# Supplementary Note: Interface residues of a 70-residue minibinder against an aminoglycoside-2''-adenylyltransferase

## The target and its site

The target is an aminoglycoside-2''-adenylyltransferase from *Novosphingobium*, and the sequence shown may be one domain of it. Enzymes of this class inactivate aminoglycoside antibiotics by attaching an AMP group to them.

Target sequence: MTLAAPLRSTLLAVADVMAPARHDWWIVASAALALHGVEVGDVRDVDVLIDPRDAAAVLDPLGLKPAVGRSDGRFRSDLFVTWTSAALPIELFAGFDVFDGATWRGVIPTSREPISVGDSIIWVPSRADLHAMLLRFGRDKDIARAALLNPSDPFPSRSGSA

Starting binder sequence: MKLTYEELVEALKENGELKVGDVSFRLSIDKDNGENERVFLVYKDGEFDRPYSTKEELEEFKKEFKEILV

The site on the target is a mixed surface. P52, R53, A55 and A56 lie in helices, D78 and L79 in a strand, and K65, P66, A67 and V68 in a loop. Small greasy patches therefore sit beside both acidic and basic side chains. The binder faces this surface mainly with its strands 2, 3 and 4. All structures and outcomes below are computed by a structural model; they are plausible predictions that no experiment has checked.

## Strands 2 and 4 against P52, D78 and A55

The first design carries S28V/F48L. In the starting binder, S28 on strand 2 rests against the target's P52 and hydrogen-bonds to D78, while F48 on strand 4 fills a greasy patch formed by A55, P66 and L79. The pair is predicted to be strongly deleterious, so the starting binder remains the best design so far. The model finds no arrangement it trusts, so new contacts cannot be described. One possible reason is that valine cannot hydrogen-bond to D78 through its side chain, though F48L may matter as much.

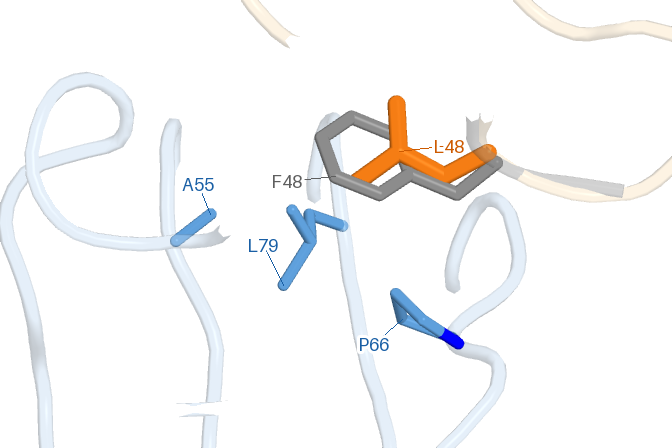
F48L, with the old side chain in gray, the new one in orange and target residues A55, P66 and L79 in blue; the variant is laid onto the earlier design's pose. Each close-up shows one of several predicted models, with close polar atoms joined by dashes; the text goes by what most predictions agree on, which may be fewer bonds.

The next design tests S28R/P51S. S28 has the contacts just described, and P51 on strand 4 sits against the target's A56. Predicted binding is much stronger, and both edits are carried forward. R28 now forms salt bridges with D78 and D97, and it also contacts G95 and hydrogen-bonds to its backbone. S51 makes only slight contact with P52 and R53. The positive charge of arginine probably suits this acidic patch, although P51S is not tested separately.

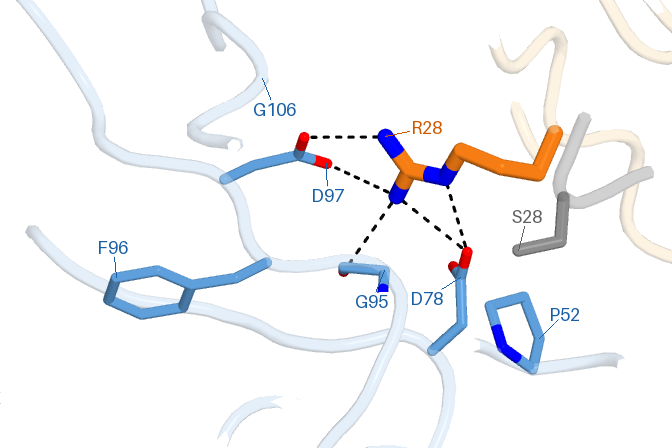
S28R, drawn with target residues P52, D78, G95, F96, D97 and G106.

## Strand 3 along P52, D78 and V68

L41F/E47L comes next. L41 on strand 3 contacts the target's P52 and D78, and E47 on strand 4 lies along K65. This design ranks far worse, and neither edit is kept. Again the model offers no reliable pose. Phenylalanine may be too bulky for the space leucine occupies, but the removal of E47's charge could also contribute.

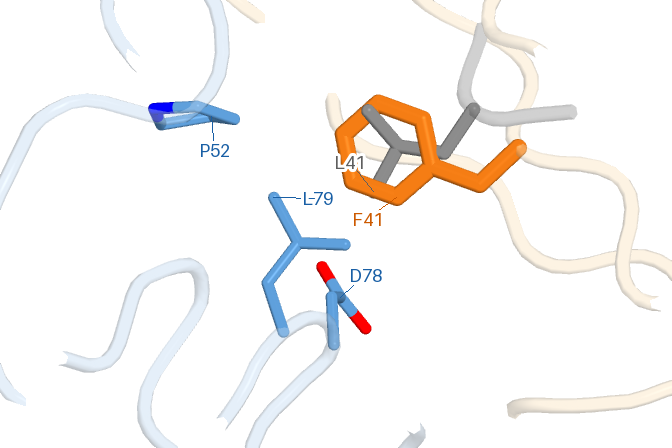
L41F, drawn with target residues P52, D78 and L79.

In the R26M/Y43W design, R26 on strand 2 starts out touching V68 and forming a salt bridge with D78. Y43 on strand 3 touches V68 and L79, and its side chain hydrogen-bonds to the backbone of D78. The predicted effect is neutral, and the best design so far stands. M26 keeps contact with V68 and D78 but has no charge to pair with D78. W43 spreads over P66, A67, V68 and L79 without the hydrogen bond. Wider greasy contact may offset the lost polar contacts.

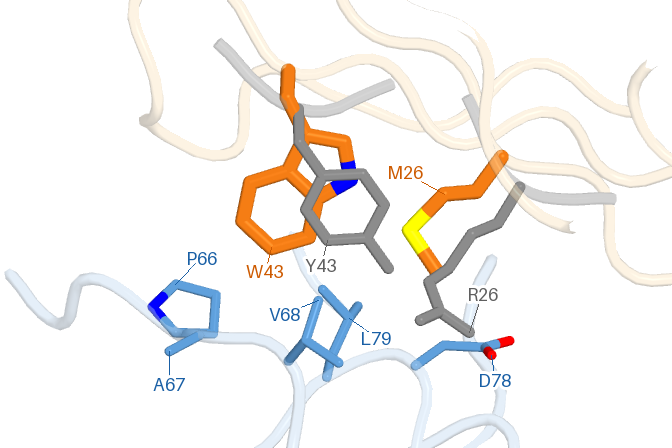
Y43W and R26M, drawn with target residues P66, A67, V68, D78 and L79.

## Strand 4 beside A55 and P66

F48Y/S51A returns to strand 4. F48 still covers A55, P66 and L79, and its backbone hydrogen-bonds to the backbone of P66; S51 has only its slight contact with P52 and R53. The design is expected to reduce affinity severely, and it is set aside. Y48 keeps P66 and L79 but loses A55 and the backbone hydrogen bond, while A51 grazes P52 alone. Tyrosine's added hydroxyl may be unwelcome in so greasy a patch.

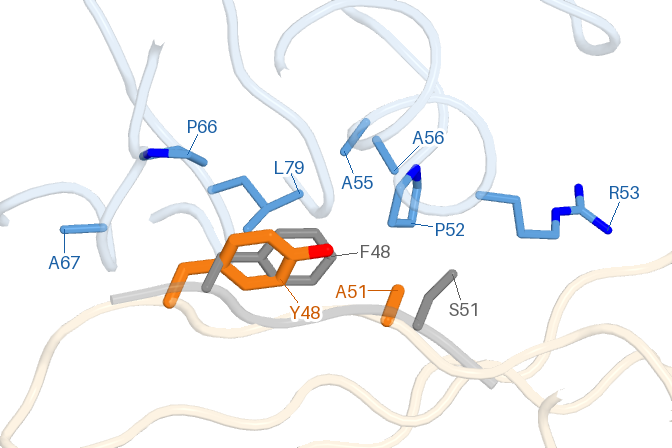
F48Y and S51A, drawn with target residues P52, R53, A55, A56, P66, A67 and L79.

## Acidic residues near R53

D32E/E37V alters two acidic residues of the binder. D32 on strand 2 has no steady contact with the target, whereas E37 on strand 3 forms a salt bridge with R53. The design ranks better, and both edits join the best design so far. E32 now holds the salt bridge with R53, and V37 only skims that residue. Glutamate has the same charge as aspartate on a longer side chain, which may help it reach R53. How much each edit contributes is unknown.

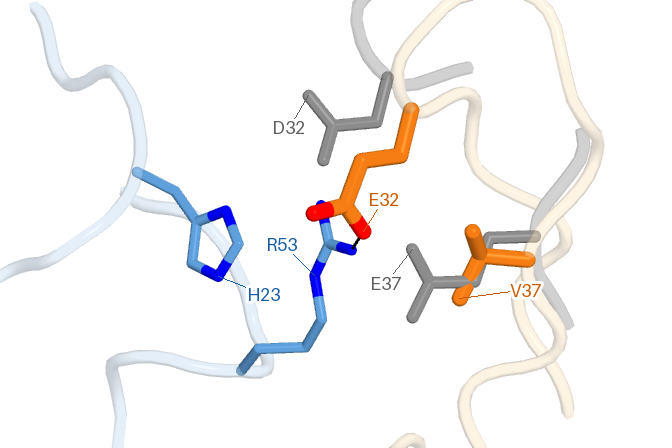
D32E and E37V, drawn with target residues H23 and R53.

The R28S/V37E design puts back the starting residues at two positions. R28 has its salt bridges with D78 and D97 and its contact with G95; V37 has little contact beyond the edge of R53. Predicted binding is much weaker, and R28 and V37 stay. No dependable pose emerges, but serine carries no charge to pair with the two aspartates, which is a likely part of the loss.

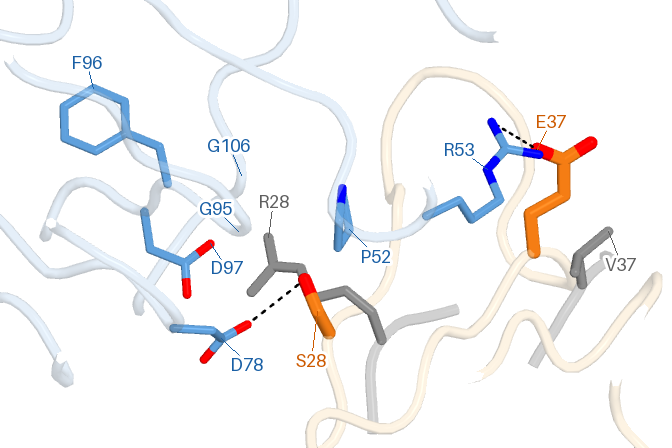
R28S and V37E, drawn with target residues P52, R53, D78, G95, F96, D97 and G106.

## The helices behind the interface

N15E/L58K lies away from the target: N15 is in helix 1, L58 is in helix 2, and neither has a steady contact there. Even so, the predicted effect is strongly negative, and the edits are dropped. E15 and K58 also touch nothing on the target. Elsewhere, Y43 gains A67 and S53 loses R53, shifts that do not clearly explain so large a drop. Replacing greasy L58 with a charged lysine may disturb the binder itself.

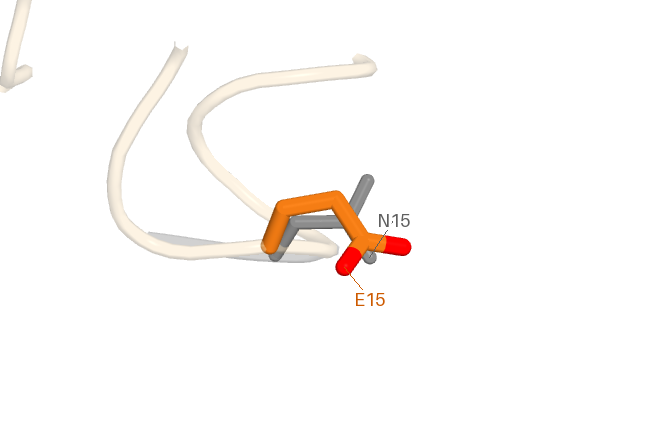
N15E, with no target residue close enough to be drawn.

## Strand 2 between D51 and P52

D30E/G46M changes D30 on strand 2, which forms a salt bridge with R53 but also sits near the like-charged D51, and G46, a loop residue that lightly meets A67. The design is predicted to be much worse, so D30 and G46 remain. The model does not settle on a credible pose. Glutamate keeps the negative charge near D51, and methionine adds bulk at the glycine; the contacts cannot show which matters more.

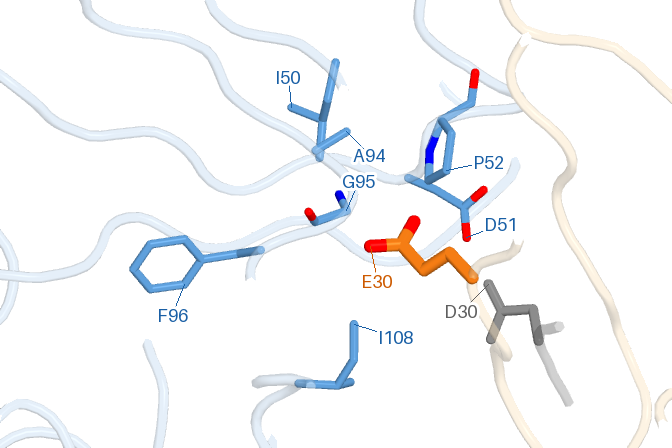
D30E, drawn with target residues I50, D51, P52, A94, G95, F96 and I108; the variant is laid onto the earlier design's pose.

E17Q/D30I revisits the same strand 2 position. E17, in a loop, has no steady contact with the target, and D30 has the mixed surroundings just described. This design ranks far better, and both edits are carried forward. Q17 still touches nothing, while I30 rests against P52. Removing a negative charge near D51 and adding a greasy side chain beside proline is a plausible reason, although E17Q is not isolated.

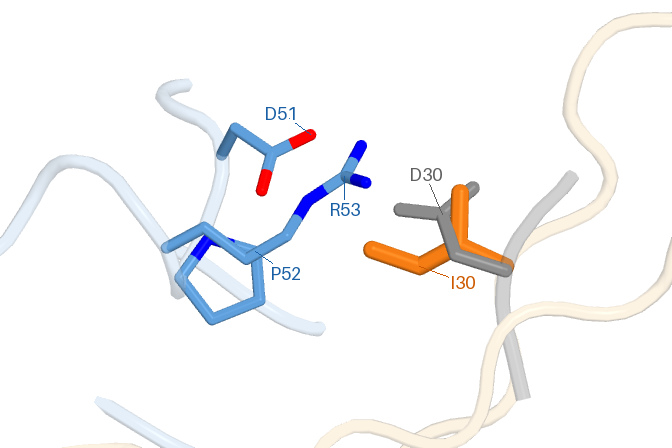
D30I, drawn with target residues D51, P52 and R53.

## The acidic patch at D78 and D97

With R28T/E47Q, the residues replaced are R28, with its salt bridges to D78 and D97 and its contacts with G95, and E47, which lies along K65. The pair is expected to reduce affinity, and the best design so far is unchanged. T28 turns to P52 and loses all the earlier contacts; Q47 stays against K65. The missing positive charge at position 28 is the likelier cause, since contact with K65 survives.

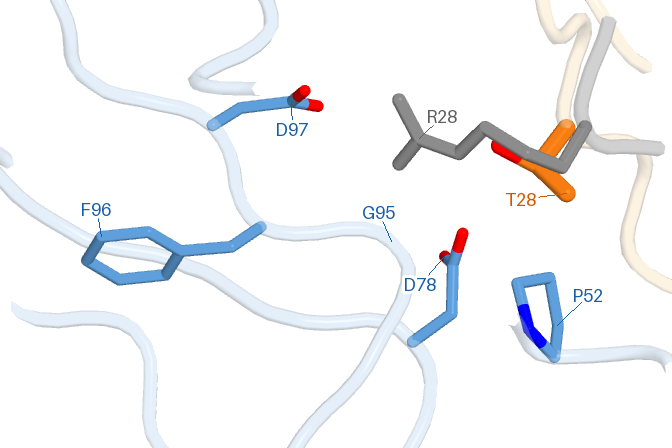
R28T, drawn with target residues P52, D78, G95, F96 and D97.

R26K/F48L pairs a strand 2 edit with one on strand 4. R26 touches V68 and forms a salt bridge with D78, and F48 covers A55, P66 and L79 while its backbone bonds to that of P66. The design ranks worse and is not adopted. K26 keeps the salt bridge but loses V68; L48 keeps the backbone bond, P66 and L79 but loses A55. Leucine's smaller side chain may cover the greasy patch less fully.

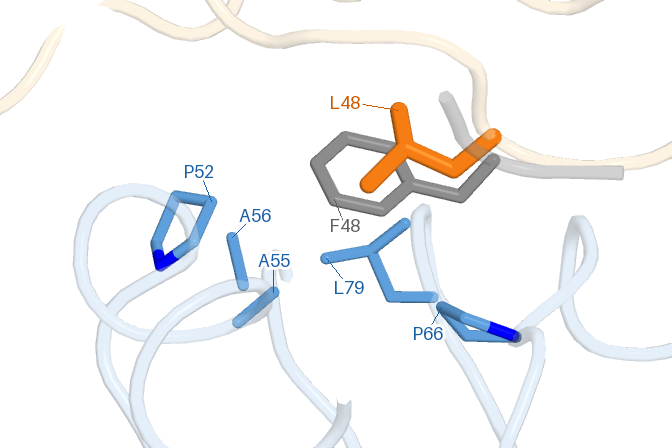
F48L, drawn with target residues P52, A55, A56, P66 and L79.

## Strand 3 across R53, V68 and L79

V39A/Y43A trims two strand 3 residues. V39 sits against R53, and Y43 contacts V68 and L79 while its side chain hydrogen-bonds to the backbone of D78. Predicted binding is weaker, and V39 and Y43 are retained. A39 and A43 have only faint contact with R53 and V68, and the hydrogen bond at position 43 is gone. New contacts elsewhere, including a salt bridge between E47 and K65, do not make up for this in the prediction. Alanine is probably too small to cover the surface.

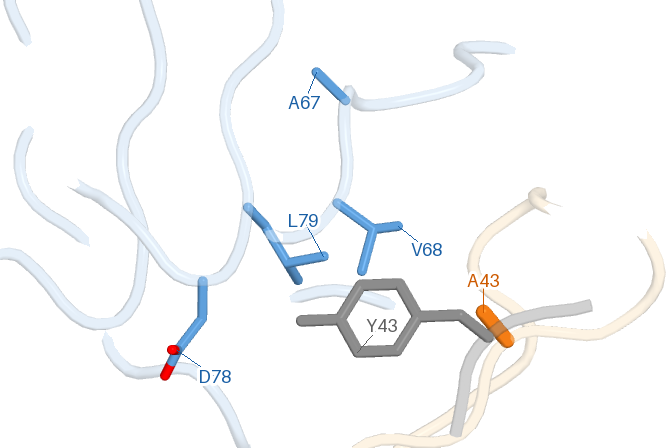
Y43A, drawn with target residues A67, V68, D78 and L79.

E32D/L41S touches strands 2 and 3. E32 forms a salt bridge with R53, and L41 lies against D78. The pair is predicted to be highly deleterious, leaving the best design so far in place. D32 still pairs with R53, but S41 has no steady contact with the target. The loss of leucine's bulk is therefore the more visible change, though the shorter acid may also contribute.

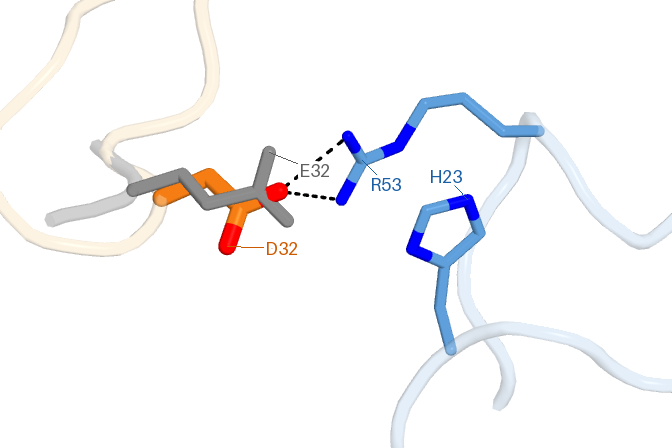
E32D, drawn with target residues H23 and R53.

## The edge at K65 and the loop at P66

E47I/S53F places larger greasy side chains at the rim. E47 lies along K65, and S53, in a loop, touches R53. The result is about even, and neither edit is taken up. I47 and F53 keep the same target partners, while Y43 loses L79 and S51 gains a hydrogen bond to the backbone of P52. Contact with the long K65 side chain may not depend on a charge at position 47.

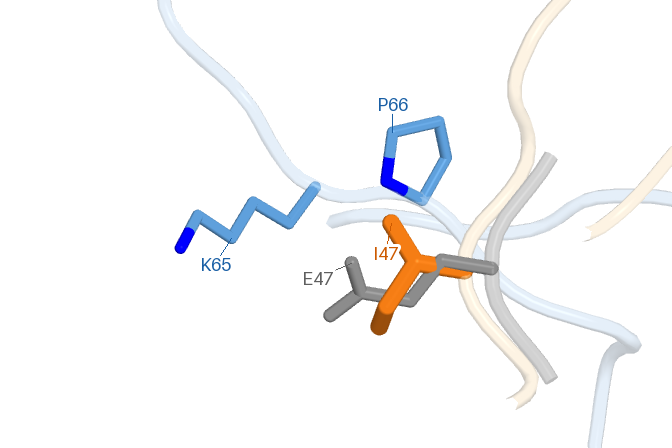
E47I, drawn with target residues K65 and P66.

R28T/G46V combines the acidic-patch position with the loop glycine. R28 has its full set of contacts with D78, D97 and G95, and G46 brushes P66 and A67. The design ranks far worse and is rejected. The model gives no trustworthy pose. Threonine again lacks arginine's charge, and valine's added bulk in the loop may compound the problem.

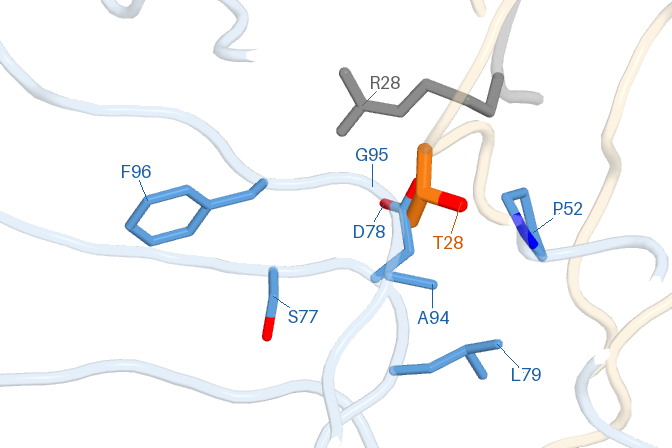
R28T, drawn with target residues P52, S77, D78, L79, A94, G95 and F96; the variant is laid onto the earlier design's pose.

## The overall best design

The overall best design is the one that introduced E17Q/D30I. Relative to the starting binder it carries E17Q, S28R, D30I, D32E, E37V and P51S, and its predicted binding is much stronger.

Final binder sequence: MKLTYEELVEALKENGQLKVGDVSFRLRIIKENGENVRVFLVYKDGEFDRSYSTKEELEEFKKEFKEILV

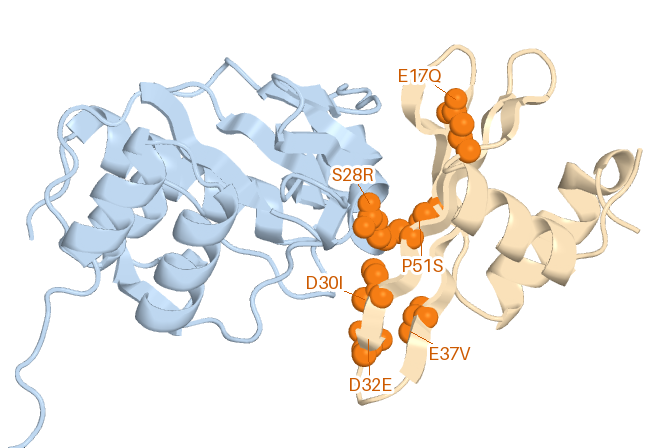
The whole final complex, with the target in pale blue, the binder in pale orange and the side chains that differ from the starting binder as orange spheres.

## What this target wants from a binder

The predictions favor a positive charge facing the target's D78 and D97. At binder position 28, arginine outranks serine and threonine wherever they are compared, though always alongside a second edit. Position 26 is less strict: methionine, paired with Y43W, is neutral, so its salt bridge with D78 may be replaceable.

Greasy contact matters next. Phenylalanine is favored at position 48 against A55, P66 and L79, since every design with leucine or tyrosine there ranks worse. Leucine is favored at position 41, and a large aromatic residue at position 43, where tryptophan appears tolerable and alanine does not. Isoleucine at position 30 suits P52 better than an acid near D51. Near R53, glutamate at position 32 is a reasonable choice, but its separate value is unresolved.

Position 47 seems flexible, with isoleucine tolerated against K65. The predictions advise against bulk at G46, small side chains at the strand 3 contacts, and new charges in the helices behind the interface. Because the edits were made in pairs, each of these lessons is a lead to test singly, not a settled rule.